Researcher: The target is a bacterial DUF3368 domain-containing protein: MPEGCVVDTSCLIVLDKVGLLSLLCEVYKVIYLPKSVVKEFGENLLPKCIRVIEVSSPLVRIFTDELNLGLGEAETIAYAYEQGMEAVIDDAKARKVAQKLSVKLTGTIGILIKAEKKGVIESSYQVVLKLKETGFRVSDDIVGKLKEK

The starting antibody Fv, with heavy (HC) and light (LC) chains each numbered sequentially, is: VH: DVQLQESGPSLVKPSQTLSLTCSVTGDSITSDYWSWIRKFPGNRLEYMGYVSHDGDTNYNPSLKSRISITRDTSKNQYYLDLNSVTTEDTATYYCANNNRGYWGQGTLVTVSA VL: DIVLTQSPATLSVTPGNSVSLSCRASQSINVNLHWYQQKSHESPRLLIKYADYLESGIPSRFRGRGRGTRFRLSINSVETEDFGMYFCQQSLKLPLTFGGGTKLEIK

Modelled complex:
């Protein structure tokens, strides 16, 4: 069941901070990155399952101009919607837009949960605790659910 | 535990090729990006280039015509060749995995007639 | 090339006092700024990734902050093992570049 997903910049940075960027290739066969996301991420080295894509959807302008989403988020949502694939987005406003379009949606924590289930990491709870210490925002409810697993 | 160690000559004559080896233990060089970085007298650091997990390379444009980074995955080693050296190439050379902050001990290479 | 300018070039401090080091980028690098420490006769040691993320094993007295073009590294209550060189490094554009360094020395 390892399908592709499209990923926004924030997930890349968060995973790279904790040294887990390469786990994307253990959870998904292919990770699609819009060109704007690659530009934002810079030369922090990407895992080998990455495919850079150009997004030419008219939805991108609607998302940026009417809904005030960042370009990377807009391209991520538009591509996920049009290709029928999962989007990885952490920003609350961007997630609401994706949800209204019925885009299949996960976040950085969802990736950690999937990685734990696959045995790629031992504990999603421990990784989330480490991220929380560095300012990553996560609700106490979600942290509690990860602990109980 | 990832460790990197540089080896090679400490003295090279001008116009020759400077050749260094980085031996990596604790991880496979096919799993990440592996770099060469040098530190000049006066504490200036210069990023020279890398070889990727797929064997692709990227070089600092200032060195592009002179630099080659290669690898031998069977020995878990990667290499620096710097052609046509001058005294300006005198520096301490480090191999490194920048993403994870692992650096070799460094090796001083002096270019002198 | 993106130029990183560190200041001051030398910072003298009495152990127990706190210091702050500056790194300025010639163009916005968002959070793509990392801090290294290098003591005499040692390899550089990664302290902080992405402006503010403290590497494993680095004491909590180190703190990074910044975004865009202005970044700072703070050390609360400097200890004797903290003396040495500090470099910032950007990862937004190739070639990757380093600042000229700040020498932290005993007053």
């Amino acid at each position: 069941m390892p399908e592709g997903c499209v990923v926004d910049t924030s997930c890349l940075i968060v995973l790279d901070k904790v040294g887990l960027l390469s786990l994307l290739c253990e959870v998904y066969k292919v990770i699609y990155l819009p060109k704007s996301v690659v530009k934002e991420f810079g030369e922090n080295l990407l895992p080998k399952c990455i495919r850079v894509i150009e997004v030419s959807s008219p939805l991108v302008r609607i998302f940026t101009d009417e809904l005030n989403l960042g370009l990377g988020e807009a391209e991520t949502i538009a591509y996920a919607y049009e290709q029928g694939m999962e989007a990885v987005i952490d920003d609350a406003k961007a997630r609401k837009v994706a949800q209204k379009l019925s885009v299949k949606l996960t976040g950085t924590i969802g990736i950690l949960i999937k990685a734990e289930k696959k045995g790629v990491i031992e504990s999603s709870y421990q990784v989330v605790l480490k991220l929380k210490e560095t300012g990553f925002r996560v609700s106490d409810d979600i942290v509690g659910k990860l602990k109980e697993k | 535990d990832v460790q990197l160690q540089e080896s090679g000559p400490s003295l090279v004559k001008p116009s020759q090729t400077l050749s260094l080896t980085c031996s990596v233990t604790g991880d496979s060089i096919t799993s990440d990006y592996w770099s060469w970085i040098r530190k000049f007298p006066g504490n200036r650091l210069e990023y020279m280039g890398y070889v990727s997990h797929d064997g692709d390379t990227n070089y600092n444009p200032s060195l592009k015509s002179r630099i080659s980074i290669t690898r031998d995955t069977s020995k878990n080693q990667y290499y620096l060749d710097l052609n046509s050296v001058t005294t300006e190439d005198t520096a301490t050379y480090y191999c490194a995995n920048n993403n994870r902050g692992y650096w070799g001990q460094g090796t001083l290479v002096t270019v002198s007639a | 090339d993106i130029v990183l300018t560190q200041s001051p070039a030398t910072l003298s401090v009495t152990p127990g006092n706190s210091v702050s080091l500056s790194c300025r980028a010639s163009q916005s690098i968002n959070v793509n700024l990392h801090w290294y420490q290098q003591k005499s006769h040692e390899s550089p040691r990664l302290l902080i990734k992405y402006a503010d993320y403290l590497e494993s094993g680095i004491p909590s007295r180190f703190r990074g902050r910044g975004r865009g073009t202005r970044f700072r590294l703070s050390i609360n209550s400097v200890e004797t093992e903290d003396f040495g060189m500090y470099f910032c490094q950007q990862s937004l554009k190739l070639p990757l570049t380093f600042g000229g360094g700040t020498k932290l020395e005993i007053k």

Modeller: All structures and binding effects here are predictions, so experiments might show something different.

Researcher: The first trial makes HC Ser31→Asn in CDR-H1, where serine has no steady contact, and HC Asn99→Ile in CDR-H3, where asparagine rests against target Leu45. How would you characterise the outcome?

Modeller: Predicted binding improves, and both mutations enter the baseline. HC Asn31 grazes target Lys48, while HC Ile99 keeps the contact with target Leu45. Isoleucine plausibly suits that nonpolar neighbour better, though either mutation could be responsible.

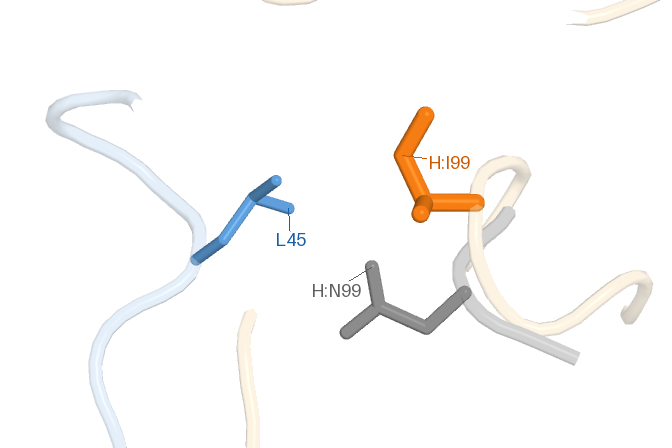
HC Asn99→Ile beside target Leu45, with the old side chain gray, the new one orange and the target blue. Dashes in these pictures mark polar contacts in a single prediction; the text counts only contacts that most of the models share.

Researcher: LC Asn32 in CDR-L1 hydrogen-bonds to the target's Phe41 backbone. LC Tyr50 in CDR-L2 lies against target Ile13, Asp16 and Lys17, hydrogen-bonding to the aspartate. Do LC Asn32→Lys and Tyr50→Lys make the antibody stick better?

Modeller: No, predicted binding is far worse, and no reliable placement emerges. Losing the ring and adding positive charge near target Lys17 may both hurt.

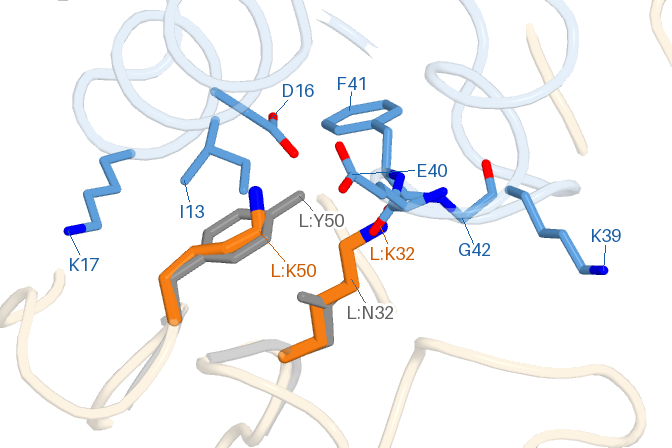
LC Tyr50→Lys and Asn32→Lys, overlaid on the earlier pose near target Asp16, Lys17 and Phe41.

Researcher: Would HC Ile99→Met with LC Val31→Ile and Tyr50→Trp be a step backward? The isoleucine touches target Leu45, the CDR-L1 valine brushes target Ile13, and the tyrosine bonds to target Asp16.

Modeller: Yes, modelled binding worsens greatly, leaving no trustworthy pose. Tryptophan is aromatic but bulkier and lacks tyrosine's hydroxyl, which might matter beside target Asp16.

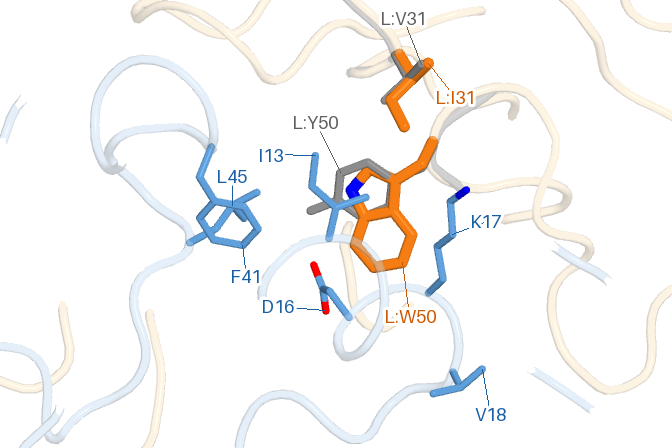
LC Tyr50→Trp and Val31→Ile, overlaid on the earlier pose near target Ile13, Asp16 and Lys17.

Researcher: HC Asn31 grazes target Lys48, HC Tyr33 in CDR-H1 meets target Asn44 and Leu45, and HC Ile99 shares that leucine. What comes of HC Asn31→Gly, Tyr33→His and Ile99→Leu?

Modeller: Predicted binding is impaired. HC Gly31 has no stable contact, HC His33 meets target Asn44 and Leu46, and HC Leu99 retains target Leu45. Reduced cover over that leucine may contribute.

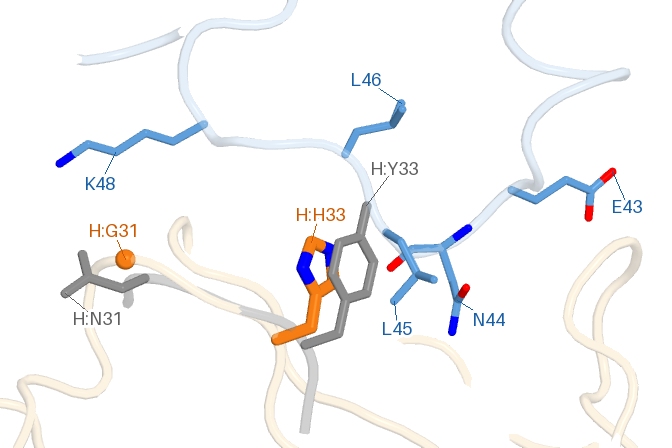
HC Tyr33→His and Asn31→Gly with target Asn44, Leu45, Leu46 and Lys48.

Researcher: In CDR-H3, HC Ile99 contacts target Leu45 and HC Arg100 forms a salt bridge with target Asp16. Do HC Ile99→Asn and Arg100→Leu help?

Modeller: No, computed binding is much worse. Neither new residue holds a contact, and HC Tyr33 also loses target Leu45. The cost could lie in lost nonpolar packing, though this trial cannot separate that from the missing salt bridge.

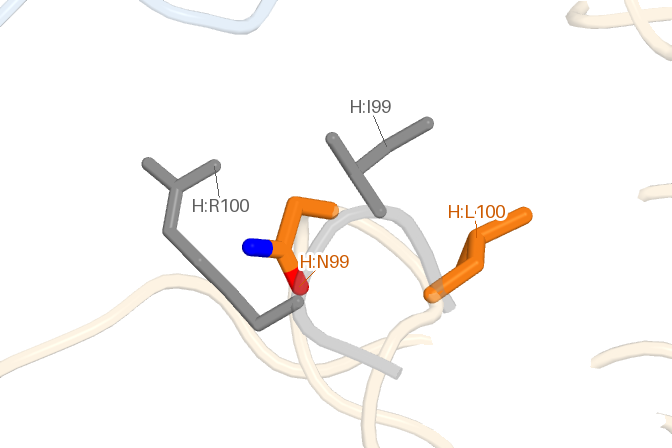
HC Arg100→Leu and Ile99→Asn, with the old binder overlaid on the new pose and no target residue close enough to draw.

Researcher: Are LC Val31→Ala and Ser91→Tyr a setback? The valine brushes target Ile13, and the CDR-L3 serine lightly touches target Phe41, Gly42, Asn44 and Leu45.

Modeller: Yes, predicted binding worsens. LC Ala31 has no steady partner, LC Tyr91 only skims target Asp16, and other binder residues lose packing against target Glu40 and Asn44. The large ring may fit poorly beside this target loop.

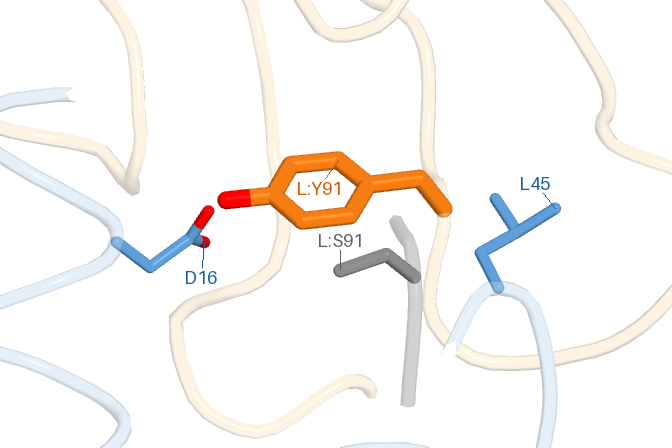
LC Ser91→Tyr with target Asp16 and Leu45.

Researcher: LC Tyr53 in CDR-L2 rests on target Lys17 and Thr134, and LC Leu94 in CDR-L3 on target Asn44. Characterise LC Tyr53→Trp with Leu94→Phe.

Modeller: Modelled binding is severely impaired, with no dependable pose from which to read contacts. Both side chains grow, so crowding is one possibility.

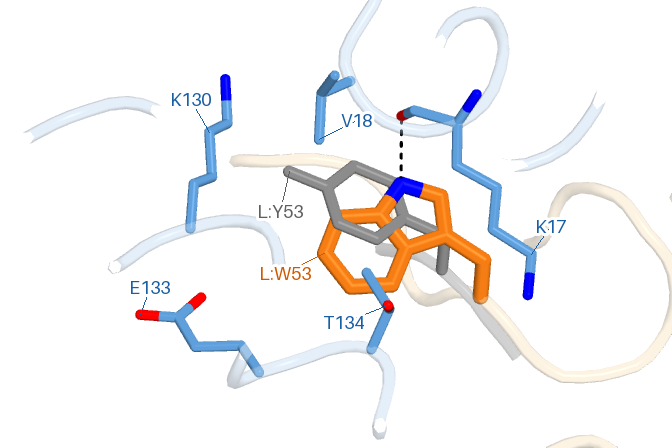
LC Tyr53→Trp with target Lys17, Val18 and Thr134.

Researcher: Do HC Tyr33→Phe and Ile99→Phe tighten binding? Both existing residues touch target Leu45, and the tyrosine also meets target Asn44.

Modeller: No, binding is predicted to be far worse. HC Phe33 keeps only target Asn44, while HC Phe99 touches both. The salt bridge from HC Arg100 to target Asp16 disappears, as does packing between framework LC Lys49 and target Lys17. The added CDR-H3 bulk may disturb its surroundings.

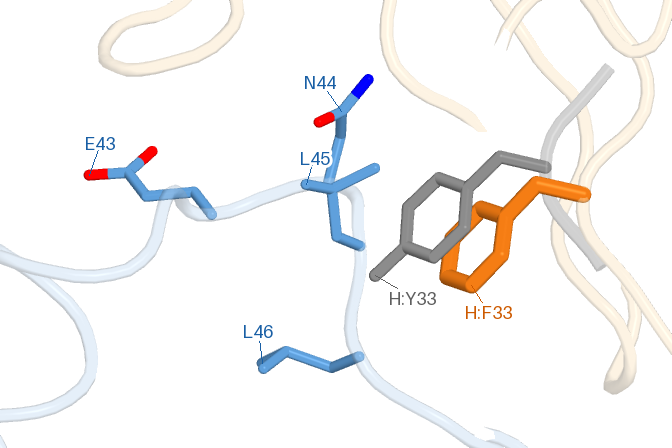
HC Tyr33→Phe with target Asn44 and Leu45.

Researcher: LC Asn32 bonds to the target's Phe41 backbone, LC Tyr53 covers target Lys17 and Thr134, and LC Ser91 skims the loop around target Asn44. Would LC Asn32→Arg, Tyr53→Gln and Ser91→Leu lose ground?

Modeller: Yes, a great deal in the prediction, and the antibody finds no convincing position. Removing a ring while enlarging two small polar residues may spoil the fit.

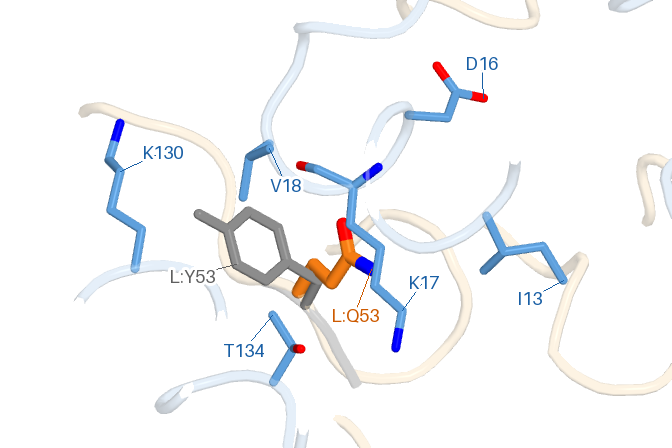
LC Tyr53→Gln, overlaid on the earlier pose near target Lys17 and Thr134.

Researcher: What about HC Tyr33→Asn with LC Val31→Ile and Tyr53→Trp? On the target, the first position meets Asn44 and Leu45, the second brushes Ile13, and the third covers Lys17 and Thr134.

Modeller: Predicted binding is heavily impaired, and the pose is too uncertain to explain why. Both LC mutations recur from earlier losing trials, but neither appears alone.

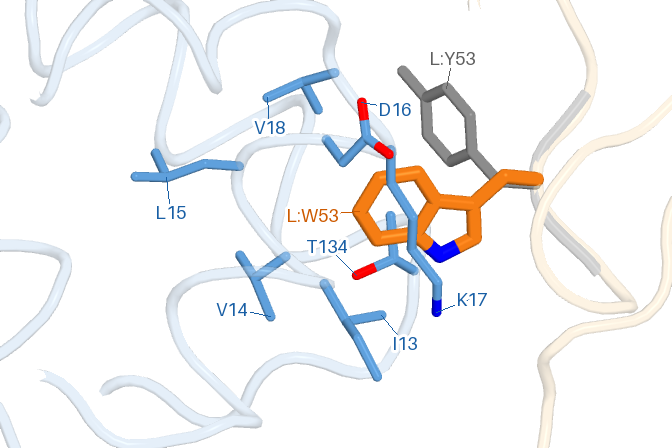
LC Tyr53→Trp, overlaid on the earlier pose near target Lys17, Val18 and Thr134.

Researcher: HC Tyr33 meets target Asn44 and Leu45, LC Asn30 in CDR-L1 grazes target Glu40, and LC Leu94 touches target Asn44. Does HC Tyr33→Gln with LC Asn30→Ser and Leu94→Met improve the grip?

Modeller: No, predicted binding stays roughly where it is, so the baseline stands. HC Gln33 keeps target Leu45, LC Ser30 has no steady contact, and LC Met94 meets target Glu43. New hydrogen bonds to target Glu43 and Lys48 may offset losses elsewhere, including HC Ile99's contact with target Leu45. In this combination, the ring at HC 33 seems dispensable.

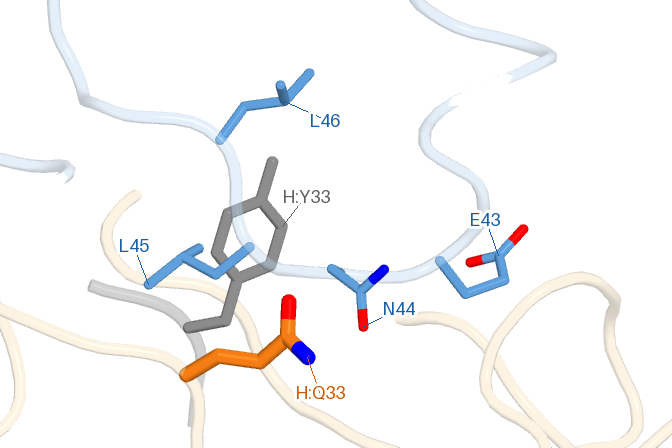
HC Tyr33→Gln with target Asn44 and Leu45.

Researcher: Would HC Tyr33→Trp and Arg100→Ile with LC Tyr53→Asn be a step backward? Their current target partners are, respectively, Asn44 and Leu45, Asp16, and Lys17 and Thr134.

Modeller: Yes, computed binding worsens sharply, without a credible pose. Every replacement of LC Tyr53 so far accompanies a large loss, suggesting that its fit matters, although other mutations always come with it.

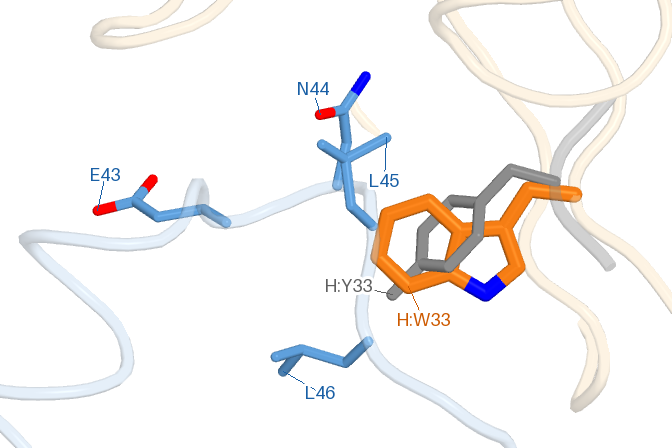
HC Tyr33→Trp, overlaid on the earlier pose near target Asn44 and Leu45.

Researcher: HC Tyr50 in CDR-H2 rests against target Asn44, HC Arg100 pairs with target Asp16, and LC Glu55 in CDR-L2 has no steady contact. Characterise HC Tyr50→Arg and Arg100→Leu with LC Glu55→Met.

Modeller: Predicted binding improves, and all three join the baseline. HC Arg50 forms a salt bridge with target Glu43 and hydrogen-bonds to its backbone, while HC Leu100 and LC Met55 make no lasting contact. LC Asn32 and Tyr50 gain hydrogen bonds to target Asn44, though HC Ile99 leaves target Leu45. Pairing a long, positive side chain with the acidic loop residue is a plausible reason, but is not isolated. The salt bridge to target Asp16 appears expendable here.

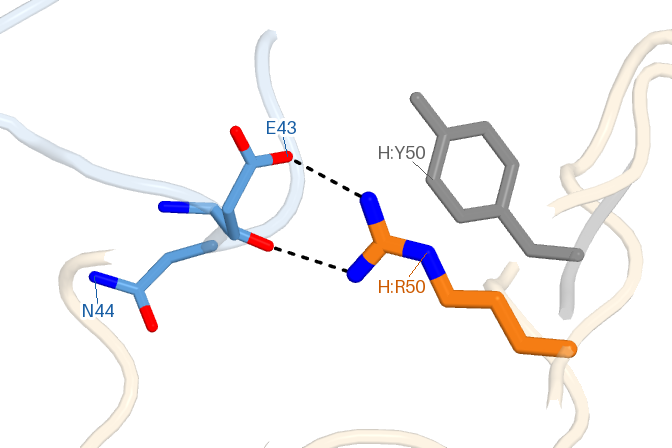
HC Tyr50→Arg with target Glu43 and Asn44.

Researcher: LC Asp52 in CDR-L2 forms a salt bridge with target Lys17. LC Ser91 now bonds to target Asn44 and the Glu43 backbone, and LC Leu94 lies against that glutamate. Do LC Asp52→Ala, Ser91→Asn and Leu94→Met make it stick better?

Modeller: No, modelled binding is far worse. LC Asn91 and Met94 preserve their positions' contacts, but LC Ala52 loses target Lys17. That points to the missing charge pair, without proving it responsible.

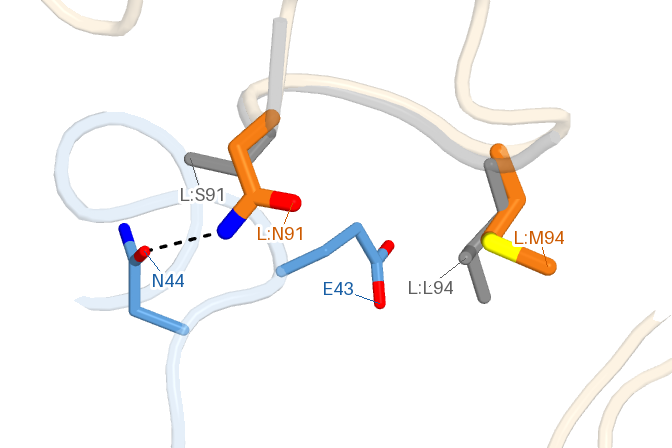
LC Ser91→Asn and Leu94→Met with target Glu43 and Asn44.

Researcher: HC Ile99 now touches target Asn44. LC Tyr50 spans target Ile13, Asp16, Lys17 and Asn44, hydrogen-bonding to the aspartate and asparagine. Is HC Ile99→Thr with LC Tyr50→Lys a setback?

Modeller: Yes, predicted binding falls steeply. HC Thr99 holds no contact. LC Lys50 touches target Lys17 and bonds to the target's Phe41 backbone, while hydrogen bonds from HC Asn31 to target Lys48 and LC Asn32 to target Asn44 vanish. A flexible lysine probably cannot link the target's helix and loop as tyrosine does.

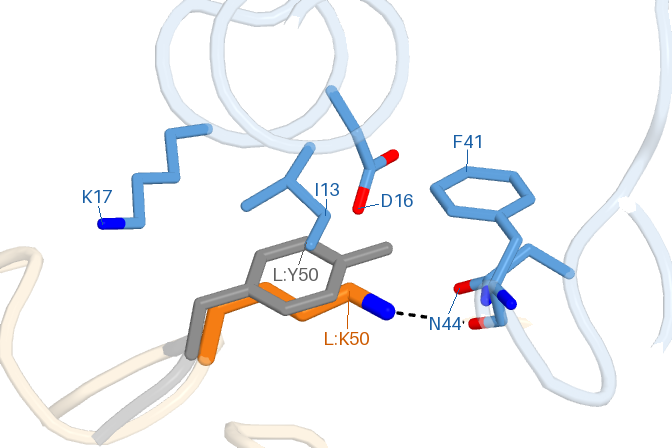
LC Tyr50→Lys with target Asp16, Lys17, Phe41 and Asn44.

Researcher: HC Arg50 pairs with target Glu43, HC Ile99 meets target Asn44, and LC Lys93 in CDR-L3 grazes target Glu43. What follows from HC Arg50→Asn and Ile99→Phe with LC Lys93→Trp?

Modeller: Computed binding is greatly impaired, and the pose shifts. HC Asn50 only brushes target Asn44, HC Phe99 meets target Asp16, and LC Trp93 has no steady partner. LC Asn32 and Tyr50 lose their bonds to target Asn44. Removing the charge pair and enlarging CDR-H3 may together unseat the target loop.

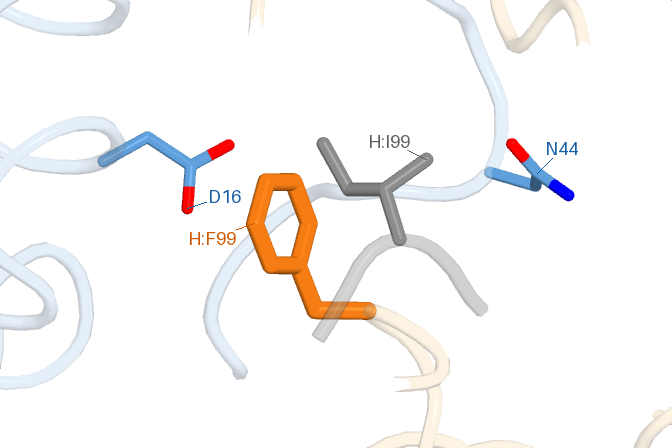
HC Ile99→Phe with target Asp16 and Asn44.

Researcher: Would LC Tyr50→Ile and Ser91→Ile be a step backward? The tyrosine bonds to target Asp16 and Asn44, and the serine to target Asn44 and the Glu43 backbone.

Modeller: Yes, predicted binding is much worse, with no reliable arrangement. Isoleucine's branched side chain cannot hydrogen-bond, so it probably suits this polar patch poorly.

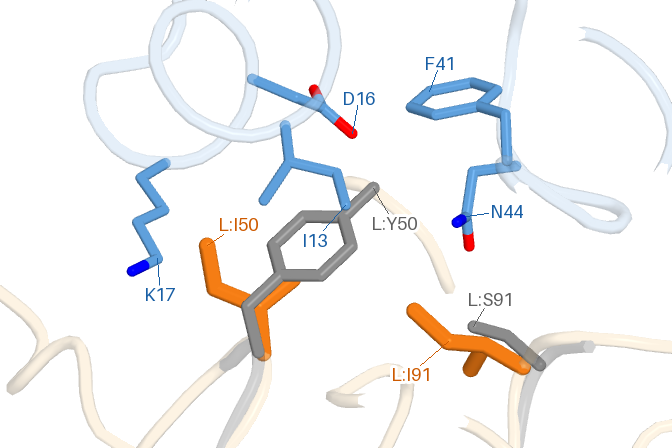
LC Tyr50→Ile and Ser91→Ile, overlaid on the earlier pose near target Asp16 and Asn44.

Researcher: Which design is best overall?

Modeller: It carries HC Ser31→Asn, Tyr50→Arg, Asn99→Ile and Arg100→Leu with LC Glu55→Met. Its predicted binding is far better than the starting antibody's, and its interface is modelled with confidence: VH: DVQLQESGPSLVKPSQTLSLTCSVTGDSITNDYWSWIRKFPGNRLEYMGRVSHDGDTNYNPSLKSRISITRDTSKNQYYLDLNSVTTEDTATYYCANNILGYWGQGTLVTVSA VL: DIVLTQSPATLSVTPGNSVSLSCRASQSINVNLHWYQQKSHESPRLLIKYADYLMSGIPSRFRGRGRGTRFRLSINSVETEDFGMYFCQQSLKLPLTFGGGTKLEIK

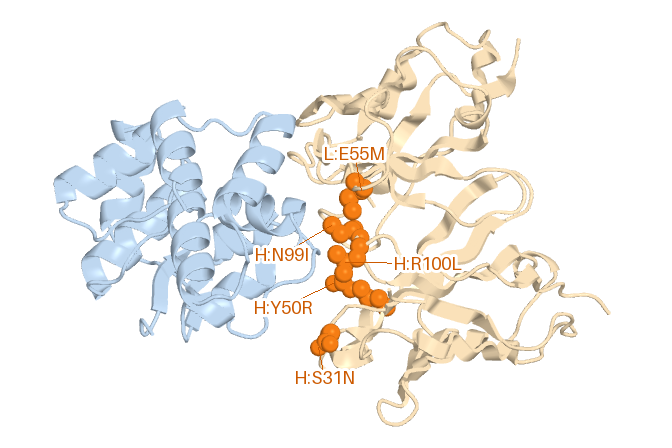
The whole final complex, with the target pale blue, the binder pale orange and side chains that differ from the start as orange spheres.

Researcher: What does this target want from a binder?

Modeller: The predictions favor holding two neighbouring patches together. At the target helix bearing Ile13, Asp16 and Lys17, they favor tyrosines at LC 50 and 53, an acidic LC 52 facing the lysine, and LC Lys49 bonding to the backbone. LC Tyr50 also reaches the second patch, the target loop around Glu43, Asn44 and Leu45.

There they favor a positive HC Arg50 opposite target Glu43, small polar LC Asn32 and Ser91 bonding to target Asn44, and moderate nonpolar bulk at HC 99. HC Tyr33 and His53 cover target Leu45, with HC Asn31 bonding to target Lys48.

They disfavor designs that replace either of those LC tyrosines, remove the charge pairs with target Lys17 or Glu43, enlarge LC 91, or put phenylalanine at HC 99. Because every trial combines mutations, each single-position preference remains an inference.